# An antibody Fv against a Leptospira ChsH2 OB-fold protein

The binder covers an aromatic loop and short helix, together with a neighbouring, largely hydrophobic stretch of strands, on the ChsH2 C-terminal OB-fold domain-containing protein from Leptospira ryugenii. All structures and binding effects here come from computational models of the complex, not from measurement.

Target sequence: MNTLEWKGTQCKECGFIVAEDVLDCPSCGSSNLESVPIPETGAIYSFTVVHVGFGYMAERAPYILAIIELNPATKLTTVLEDVSDLQKIKIGTQVKLKRIDDQIGPIFSPT

Starting Fv: VH: EVQLVESGGGLVQPGGSLRLSCAASGFTDIDYMDHWVRQAPGKGLEWVASIIPIFGTKSYADSVKGRFTISADTSKNTAYLQMNSLRAEDTAVYYCARHVVEDIAYWGQGTLVTVSS VL: DIQMTQSPSSLSASVGDRVTITCRASQSVSNLLAWYQQKPGKAPKLLIYSATSLQSGVPSRFSGSRSGTDFTLTISSLQPEDFATYYCQQEKTPPFTFGQGTKVEIK

Binder residues carry H: for the heavy chain or L: for the light chain, numbered sequentially along each, and target residues have no prefix. Each round edits the parent, the best design so far, and is compared with it.

## Round 1: H:F55M+H:K58E

H:F55M+H:K58E ranks far lower than the parent. In CDR-H2, the H:F55 ring lies against M57, L65, T77, T78, V79 and I104, while H:K58 hydrogen-bonds to the D21 backbone. The variant has no reliable pose. A flexible methionine may fill the ring's place poorly, and glutamate may be repelled near D21, but the two effects cannot be separated.

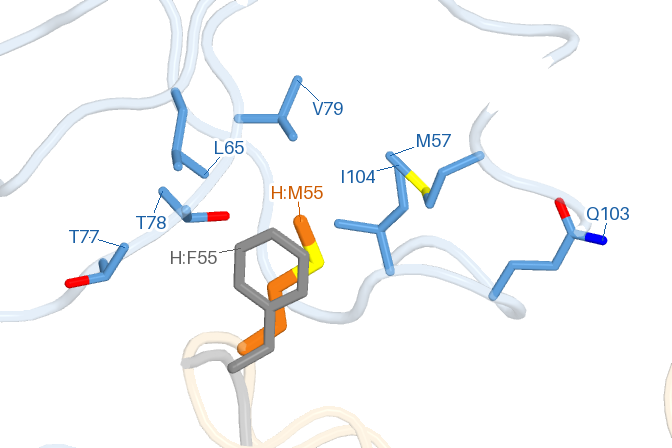
H:F55M near M57, L65, T77 and I104, with the old side chain gray, the new one orange and target residues blue. In every panel, a dashed line is a polar contact in that particular model; the text goes by what most predictions agree on, which may be fewer bonds.

## Round 2: H:H99N

With H:H99N, the ranking is essentially unchanged, and the parent stays. Histidine and asparagine both only graze F54 from CDR-H3, so exchanging these polar side chains seems to matter little.

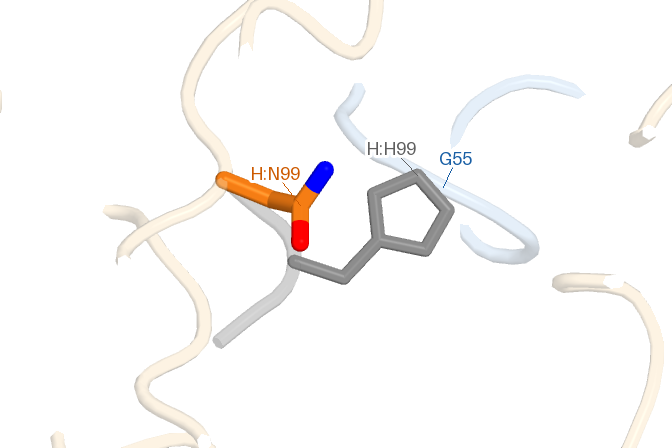
H:H99N beside G55.

## Round 3: H:G56A+L:L32Y

H:G56A+L:L32Y is predicted to weaken binding greatly. H:G56 in CDR-H2 just brushes E20, and L:L32 in CDR-L1 rests on G55 and Y56. Both edits add bulk, and alanine also restricts the backbone. Either could be why the variant cannot be placed with confidence.

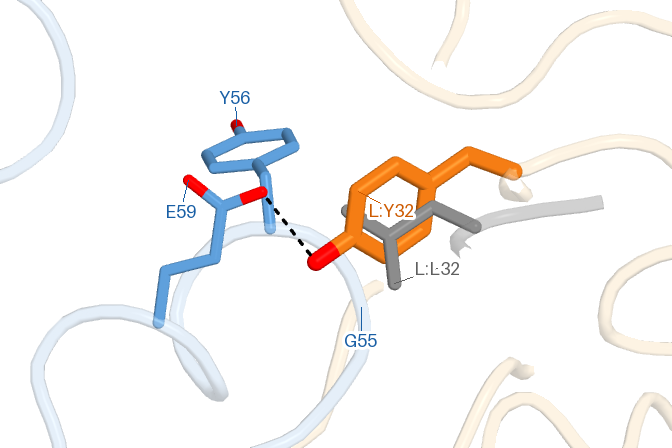
L:L32Y with G55, Y56 and E59.

## Round 4: H:F55Y

H:F55Y drops the design far down the ranking. The edit adds only a hydroxyl to the ring that lies among M57, L65, V79 and I104, yet no dependable pose remains. The site probably lacks room or a hydrogen-bond partner for that group.

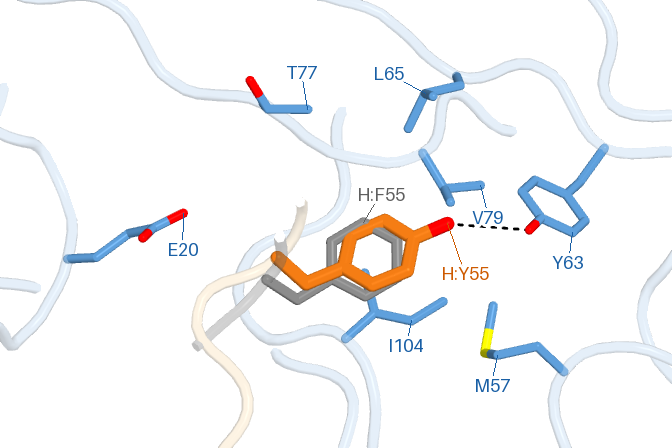
H:F55Y among M57, L65, T77, V79 and I104.

## Round 5: L:F96W

For L:F96W, the prediction is much weaker binding. The CDR-L3 phenylalanine sits against Y56, and with tryptophan the complex has no well-defined arrangement. Aromatic character alone is evidently not enough, and the larger indole may crowd Y56.

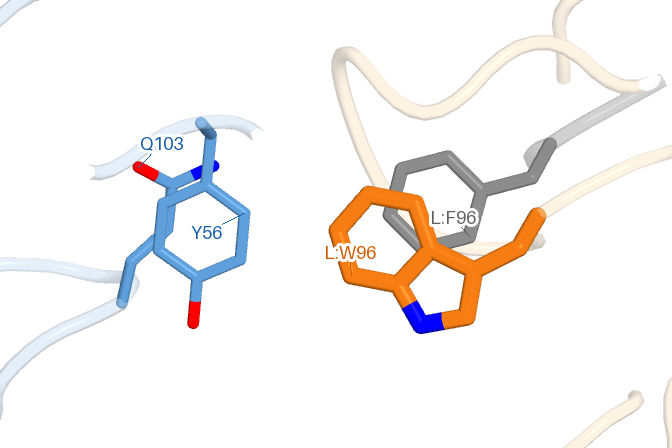
L:F96W near Y56 and Q103.

## Round 6: H:V101K

H:V101K ranks higher and becomes the parent. The CDR-H3 valine leans on V52, whereas lysine only skims V52, G53 and F54, so the contacts do not explain the gain. A positive charge might suit this acidic target, but no salt bridge appears.

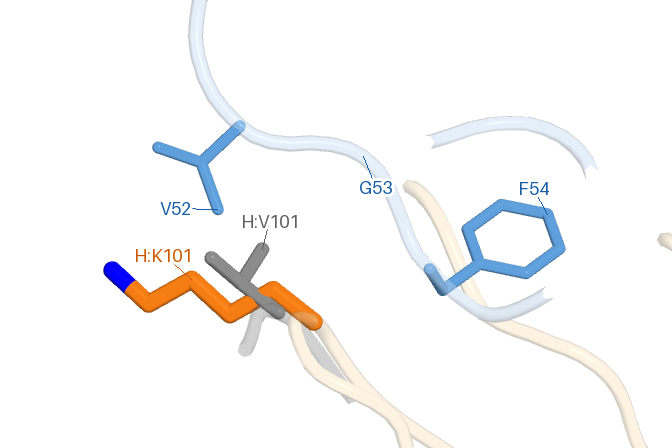
H:V101K beside V52, G53 and F54.

## Round 7: H:F55Y

Made on the new parent, H:F55Y again ranks far lower. The phenylalanine's broad packing, from M57 and L65 to I104, gives way to an uncertain pose. Getting the same result on two backgrounds supports the inference that this site has no place for the hydroxyl.

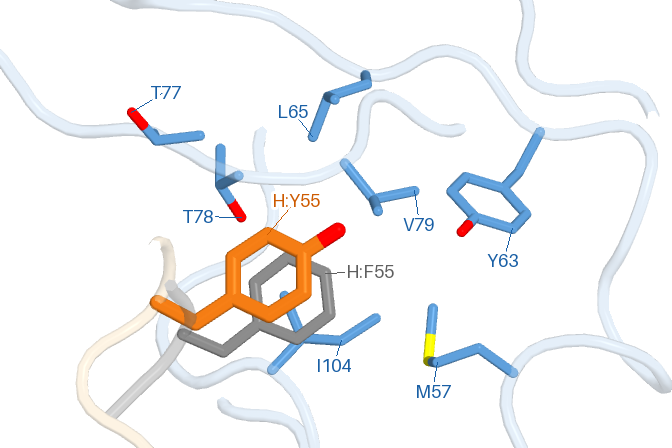
H:F55Y with M57, L65, T77, V79 and I104.

## Round 8: H:Y32W+H:E102D

H:Y32W+H:E102D is predicted to strengthen binding, and both edits are carried forward. In CDR-H1, tryptophan grazes F54 just as tyrosine does. In CDR-H3, the shorter aspartate keeps the packing on V52 and the backbone-to-backbone hydrogen bond with G53.

Elsewhere, H:I30 reaches L65, while H:F55 loses M57 and V79 and H:T57 loses I104. The binder may be settling a little differently, but the contacts single out neither edit.

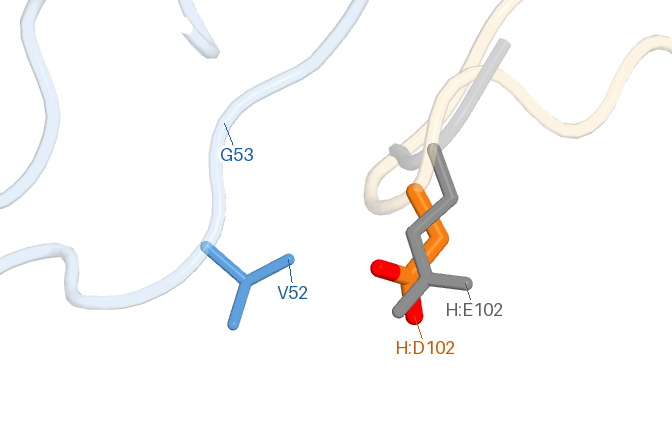
H:E102D next to V52 and G53.

## Round 9: H:K58W+H:V100T

H:K58W+H:V100T ranks far below the parent. There, H:K58 lies against V22 and has a backbone hydrogen bond to E20. Tryptophan spreads over V18, E20 and V22 and also hydrogen-bonds to E20, while H:V100 and its replacement in CDR-H3 both just brush G53 and F54. H:F55 and H:T57 regain the packing lost in round 8.

These extra contacts leave the drop unexplained. Losing a positive charge near E20 and D21 is one possible cause, and a more polar CDR-H3 is another.

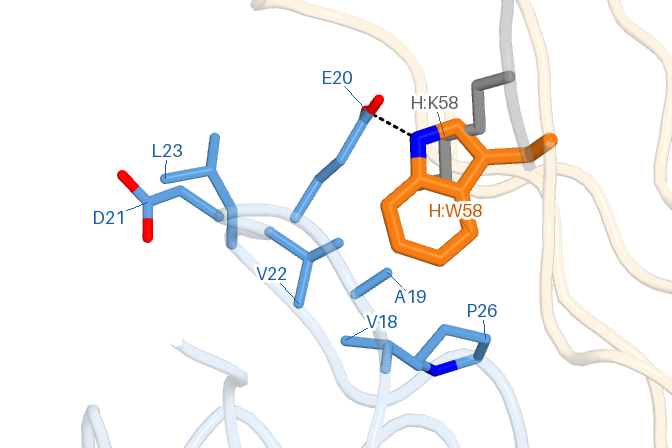
H:K58W near V18, E20, D21 and V22.

## Round 10: H:I52F+H:K101Y

With H:I52F+H:K101Y, predicted binding is much weaker. In the parent, H:I52 of CDR-H2 fits against F54 and Y56, and H:K101 now rests on V52. The variant finds no convincing pose. A rigid ring may be too large beside the target's two aromatics, although the tyrosine and the lost charge could equally be responsible.

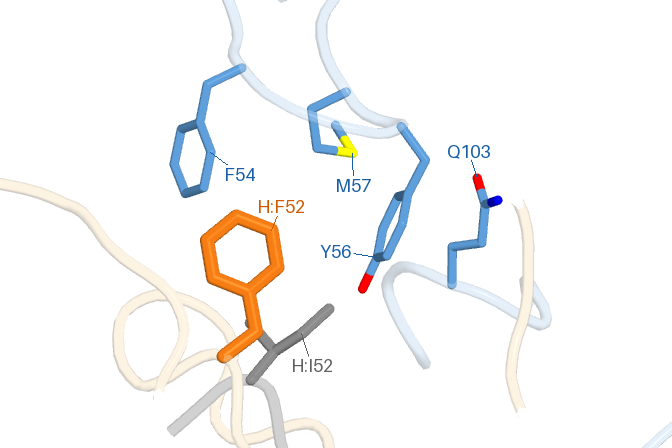
H:I52F beside F54, Y56 and M57.

## Round 11: L:E91Y

L:E91Y ranks lower. The CDR-L3 glutamate hardly reaches Y56, while tyrosine packs against G55, and H:D102 loses its contact with V52. The new contact does not pay off, perhaps because the bulky ring shifts the target loop or because the acid is useful here.

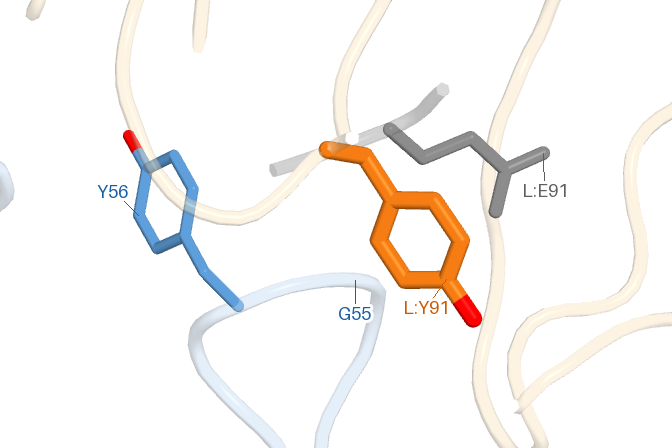
L:E91Y with G55 and Y56.

## Round 12: H:D31N

H:D31N is predicted to weaken binding. Asparagine keeps this CDR-H1 position's packing on F54 and its hydrogen bond to Y63. H:I30 leaves L65, while H:F55 regains M57 and H:T57 regains I104. A charged carboxylate may accept a stronger hydrogen bond from Y63 than a neutral amide does.

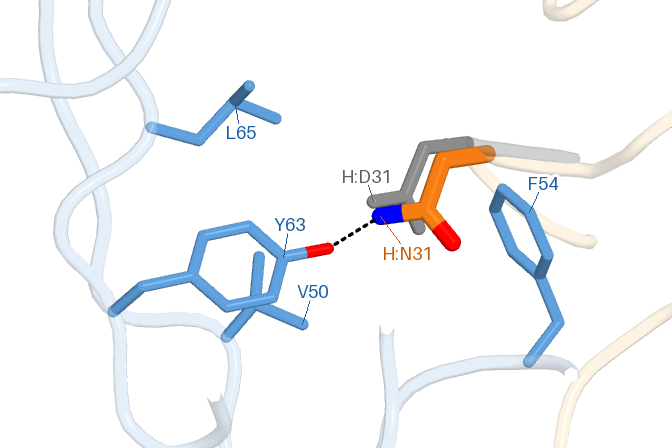
H:D31N near F54, Y63 and L65.

## Round 13: H:M33I+L:S30Y

The pair H:M33I+L:S30Y ranks far lower. H:M33 in CDR-H1 lies against both F54 and Y56, and L:S30 in CDR-L1 hydrogen-bonds to E59. No trustworthy pose survives the edits. Branched isoleucine may lack methionine's reach, and tyrosine may be too long to replace serine's bond, but neither is tested alone.

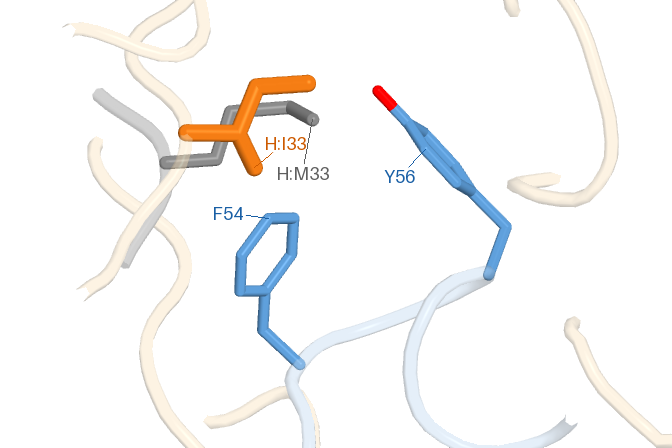
H:M33I beside F54 and Y56.

## Round 14: L:K92S+L:F96S

L:K92S+L:F96S lowers the ranking. In CDR-L3, the L:K92 salt bridge to E59 is replaced by a glancing contact with Y56, and the L:F96 packing on Y56 disappears. L:L32 also leaves Y56, although L:P94 moves onto it and H:T57 regains I104. Together, the small serines probably give up more charge pairing and aromatic packing than these shifts recover.

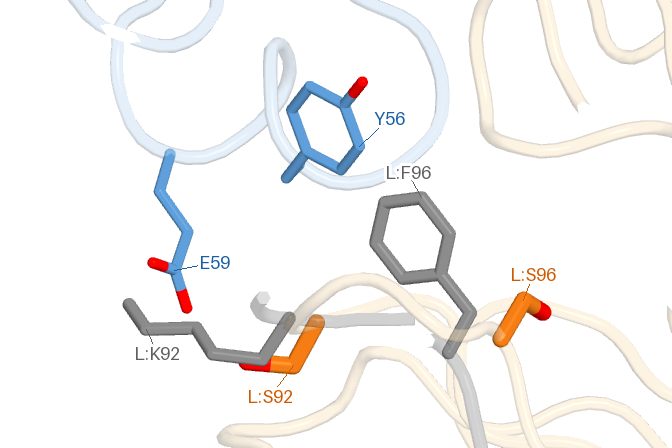
L:K92S+L:F96S with Y56 and E59.

## Round 15: H:D31V

Under H:D31V, predicted binding weakens. Valine still touches F54 but cannot hydrogen-bond to Y63. H:I30 loses L65 and H:D102 loses V52, while H:F55 picks up V79 and H:T57 picks up I104. Taken with round 12, this suggests that the position benefits from aspartate's charge as well as its shape.

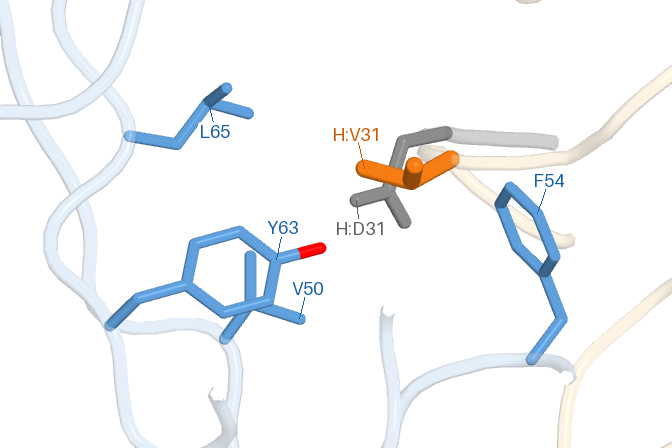
H:D31V near F54, Y63 and L65.

## Round 16: H:W32Y+L:L32Y

H:W32Y+L:L32Y ranks much lower. The heavy-chain edit restores the starting tyrosine, and either ring only grazes F54. On the light chain, leucine contacts G55, Y56 and E59, whereas tyrosine misses Y56. The L:S30 hydrogen bond to E59 and the H:D102 contact with V52 also go, though H:F55 and H:T57 recover their earlier packing.

L:L32Y features in round 3 too, which makes it a suspect, but it is never isolated.

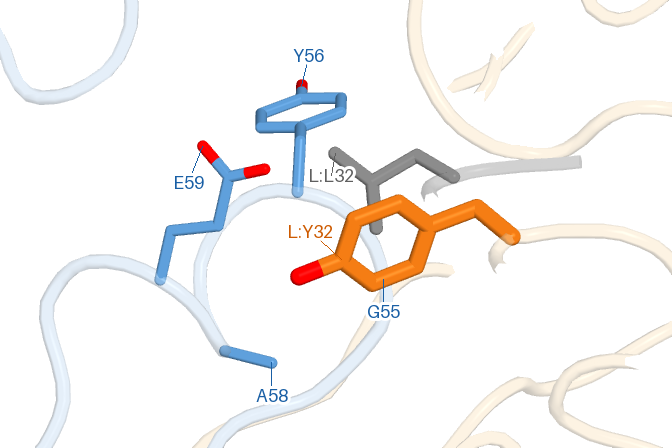
L:L32Y near G55, Y56 and E59.

## Round 17: H:H99L+L:E91D

H:H99L+L:E91D is predicted to strengthen binding, and the variant takes over as parent. Where histidine only brushes F54, leucine packs against G55. Aspartate, like the glutamate it replaces, stays at the fringe of Y56. H:F55 regains M57, and H:D102 loses V52.

Glycine leaves the target backbone exposed, so a nonpolar side chain may fit closely there in a way that the asparagine of round 2 does not. The shorter light-chain acid could also contribute.

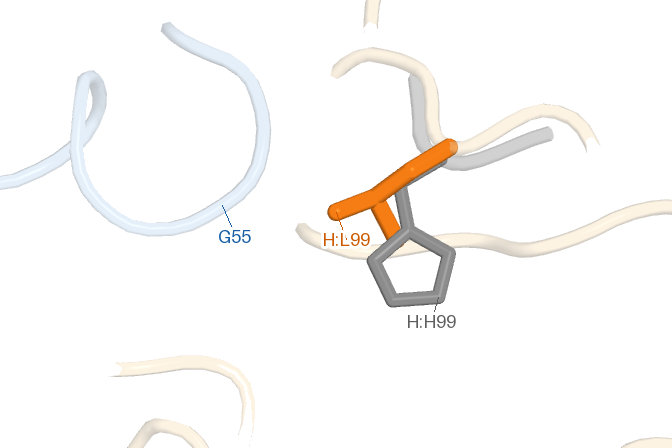
H:H99L beside G55.

## Round 18: H:D31Y+H:F55T

H:D31Y+H:F55T ranks far lower, and its pose is unresolved. Tyrosine replaces the carboxylate that bonds to Y63 beside F54, and threonine is probably too small and polar to span M57, L65, T77, T78 and I104 as phenylalanine does. Earlier single edits rank lower at both positions, so both may contribute.

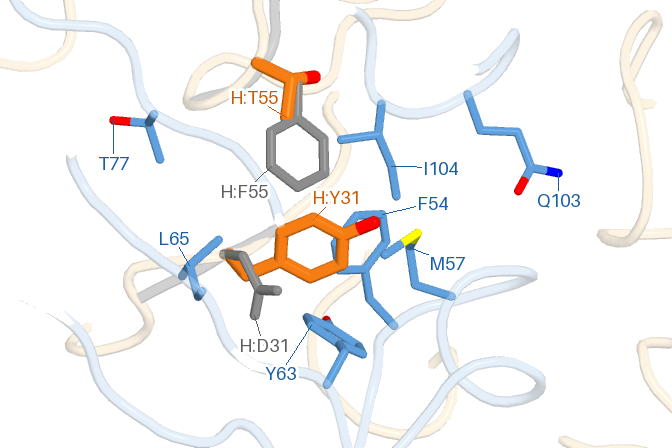
H:D31Y+H:F55T laid onto the parent's pose, with F54, M57, Y63, L65, T77 and I104.

## The resulting design

The best design is the round 17 variant, which carries H:Y32W+H:H99L+H:V101K+H:E102D+L:E91D. It ranks far higher than the starting Fv, and its interface is predicted with moderate confidence.

Final Fv: VH: EVQLVESGGGLVQPGGSLRLSCAASGFTDIDWMDHWVRQAPGKGLEWVASIIPIFGTKSYADSVKGRFTISADTSKNTAYLQMNSLRAEDTAVYYCARLVKDDIAYWGQGTLVTVSS VL: DIQMTQSPSSLSASVGDRVTITCRASQSVSNLLAWYQQKPGKAPKLLIYSATSLQSGVPSRFSGSRSGTDFTLTISSLQPEDFATYYCQQDKTPPFTFGQGTKVEIK

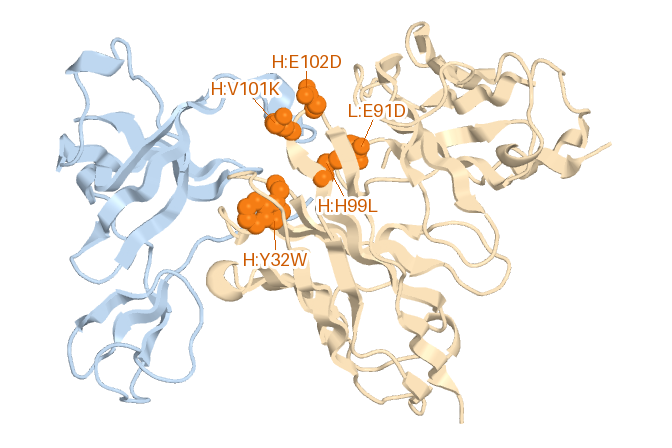
The whole final complex, with the target pale blue, the binder pale orange and side chains that differ from the start as orange spheres.

## What the target wants from a binder

The predictions favor nonpolar cover on two patches. On the strands, H:F55 supplies a plain phenyl ring against L65, T77, T78 and I104, flanked by H:I30 and H:I54. Around F54 and Y56, the favored side chains are the aliphatic H:M33, H:I52 and L:L32, with phenylalanine at L:F96.

Polar contacts border these patches. Aspartate is preferred at H:D31 to bond with Y63. Serine at L:S30 and lysine at L:K92 pair with E59, H:T57 bonds to the Q103 backbone, and H:D102 meets G53 backbone to backbone. Lysine ranks above valine at H:K101, beside V52. H:W32 with H:D102, and H:L99 with L:D91, are supported only as pairs.

The predictions argue against a hydroxyl on H:F55, a larger ring at L:F96, tyrosine at L:D91 and loss of the charge at H:D31. Paired edits also warn, less directly, against adding bulk at H:I52 or L:L32 and against removing the H:K58 charge near E20 and D21. Extra contacts alone are a poor guide on this target, since variants that gain them can still rank lower.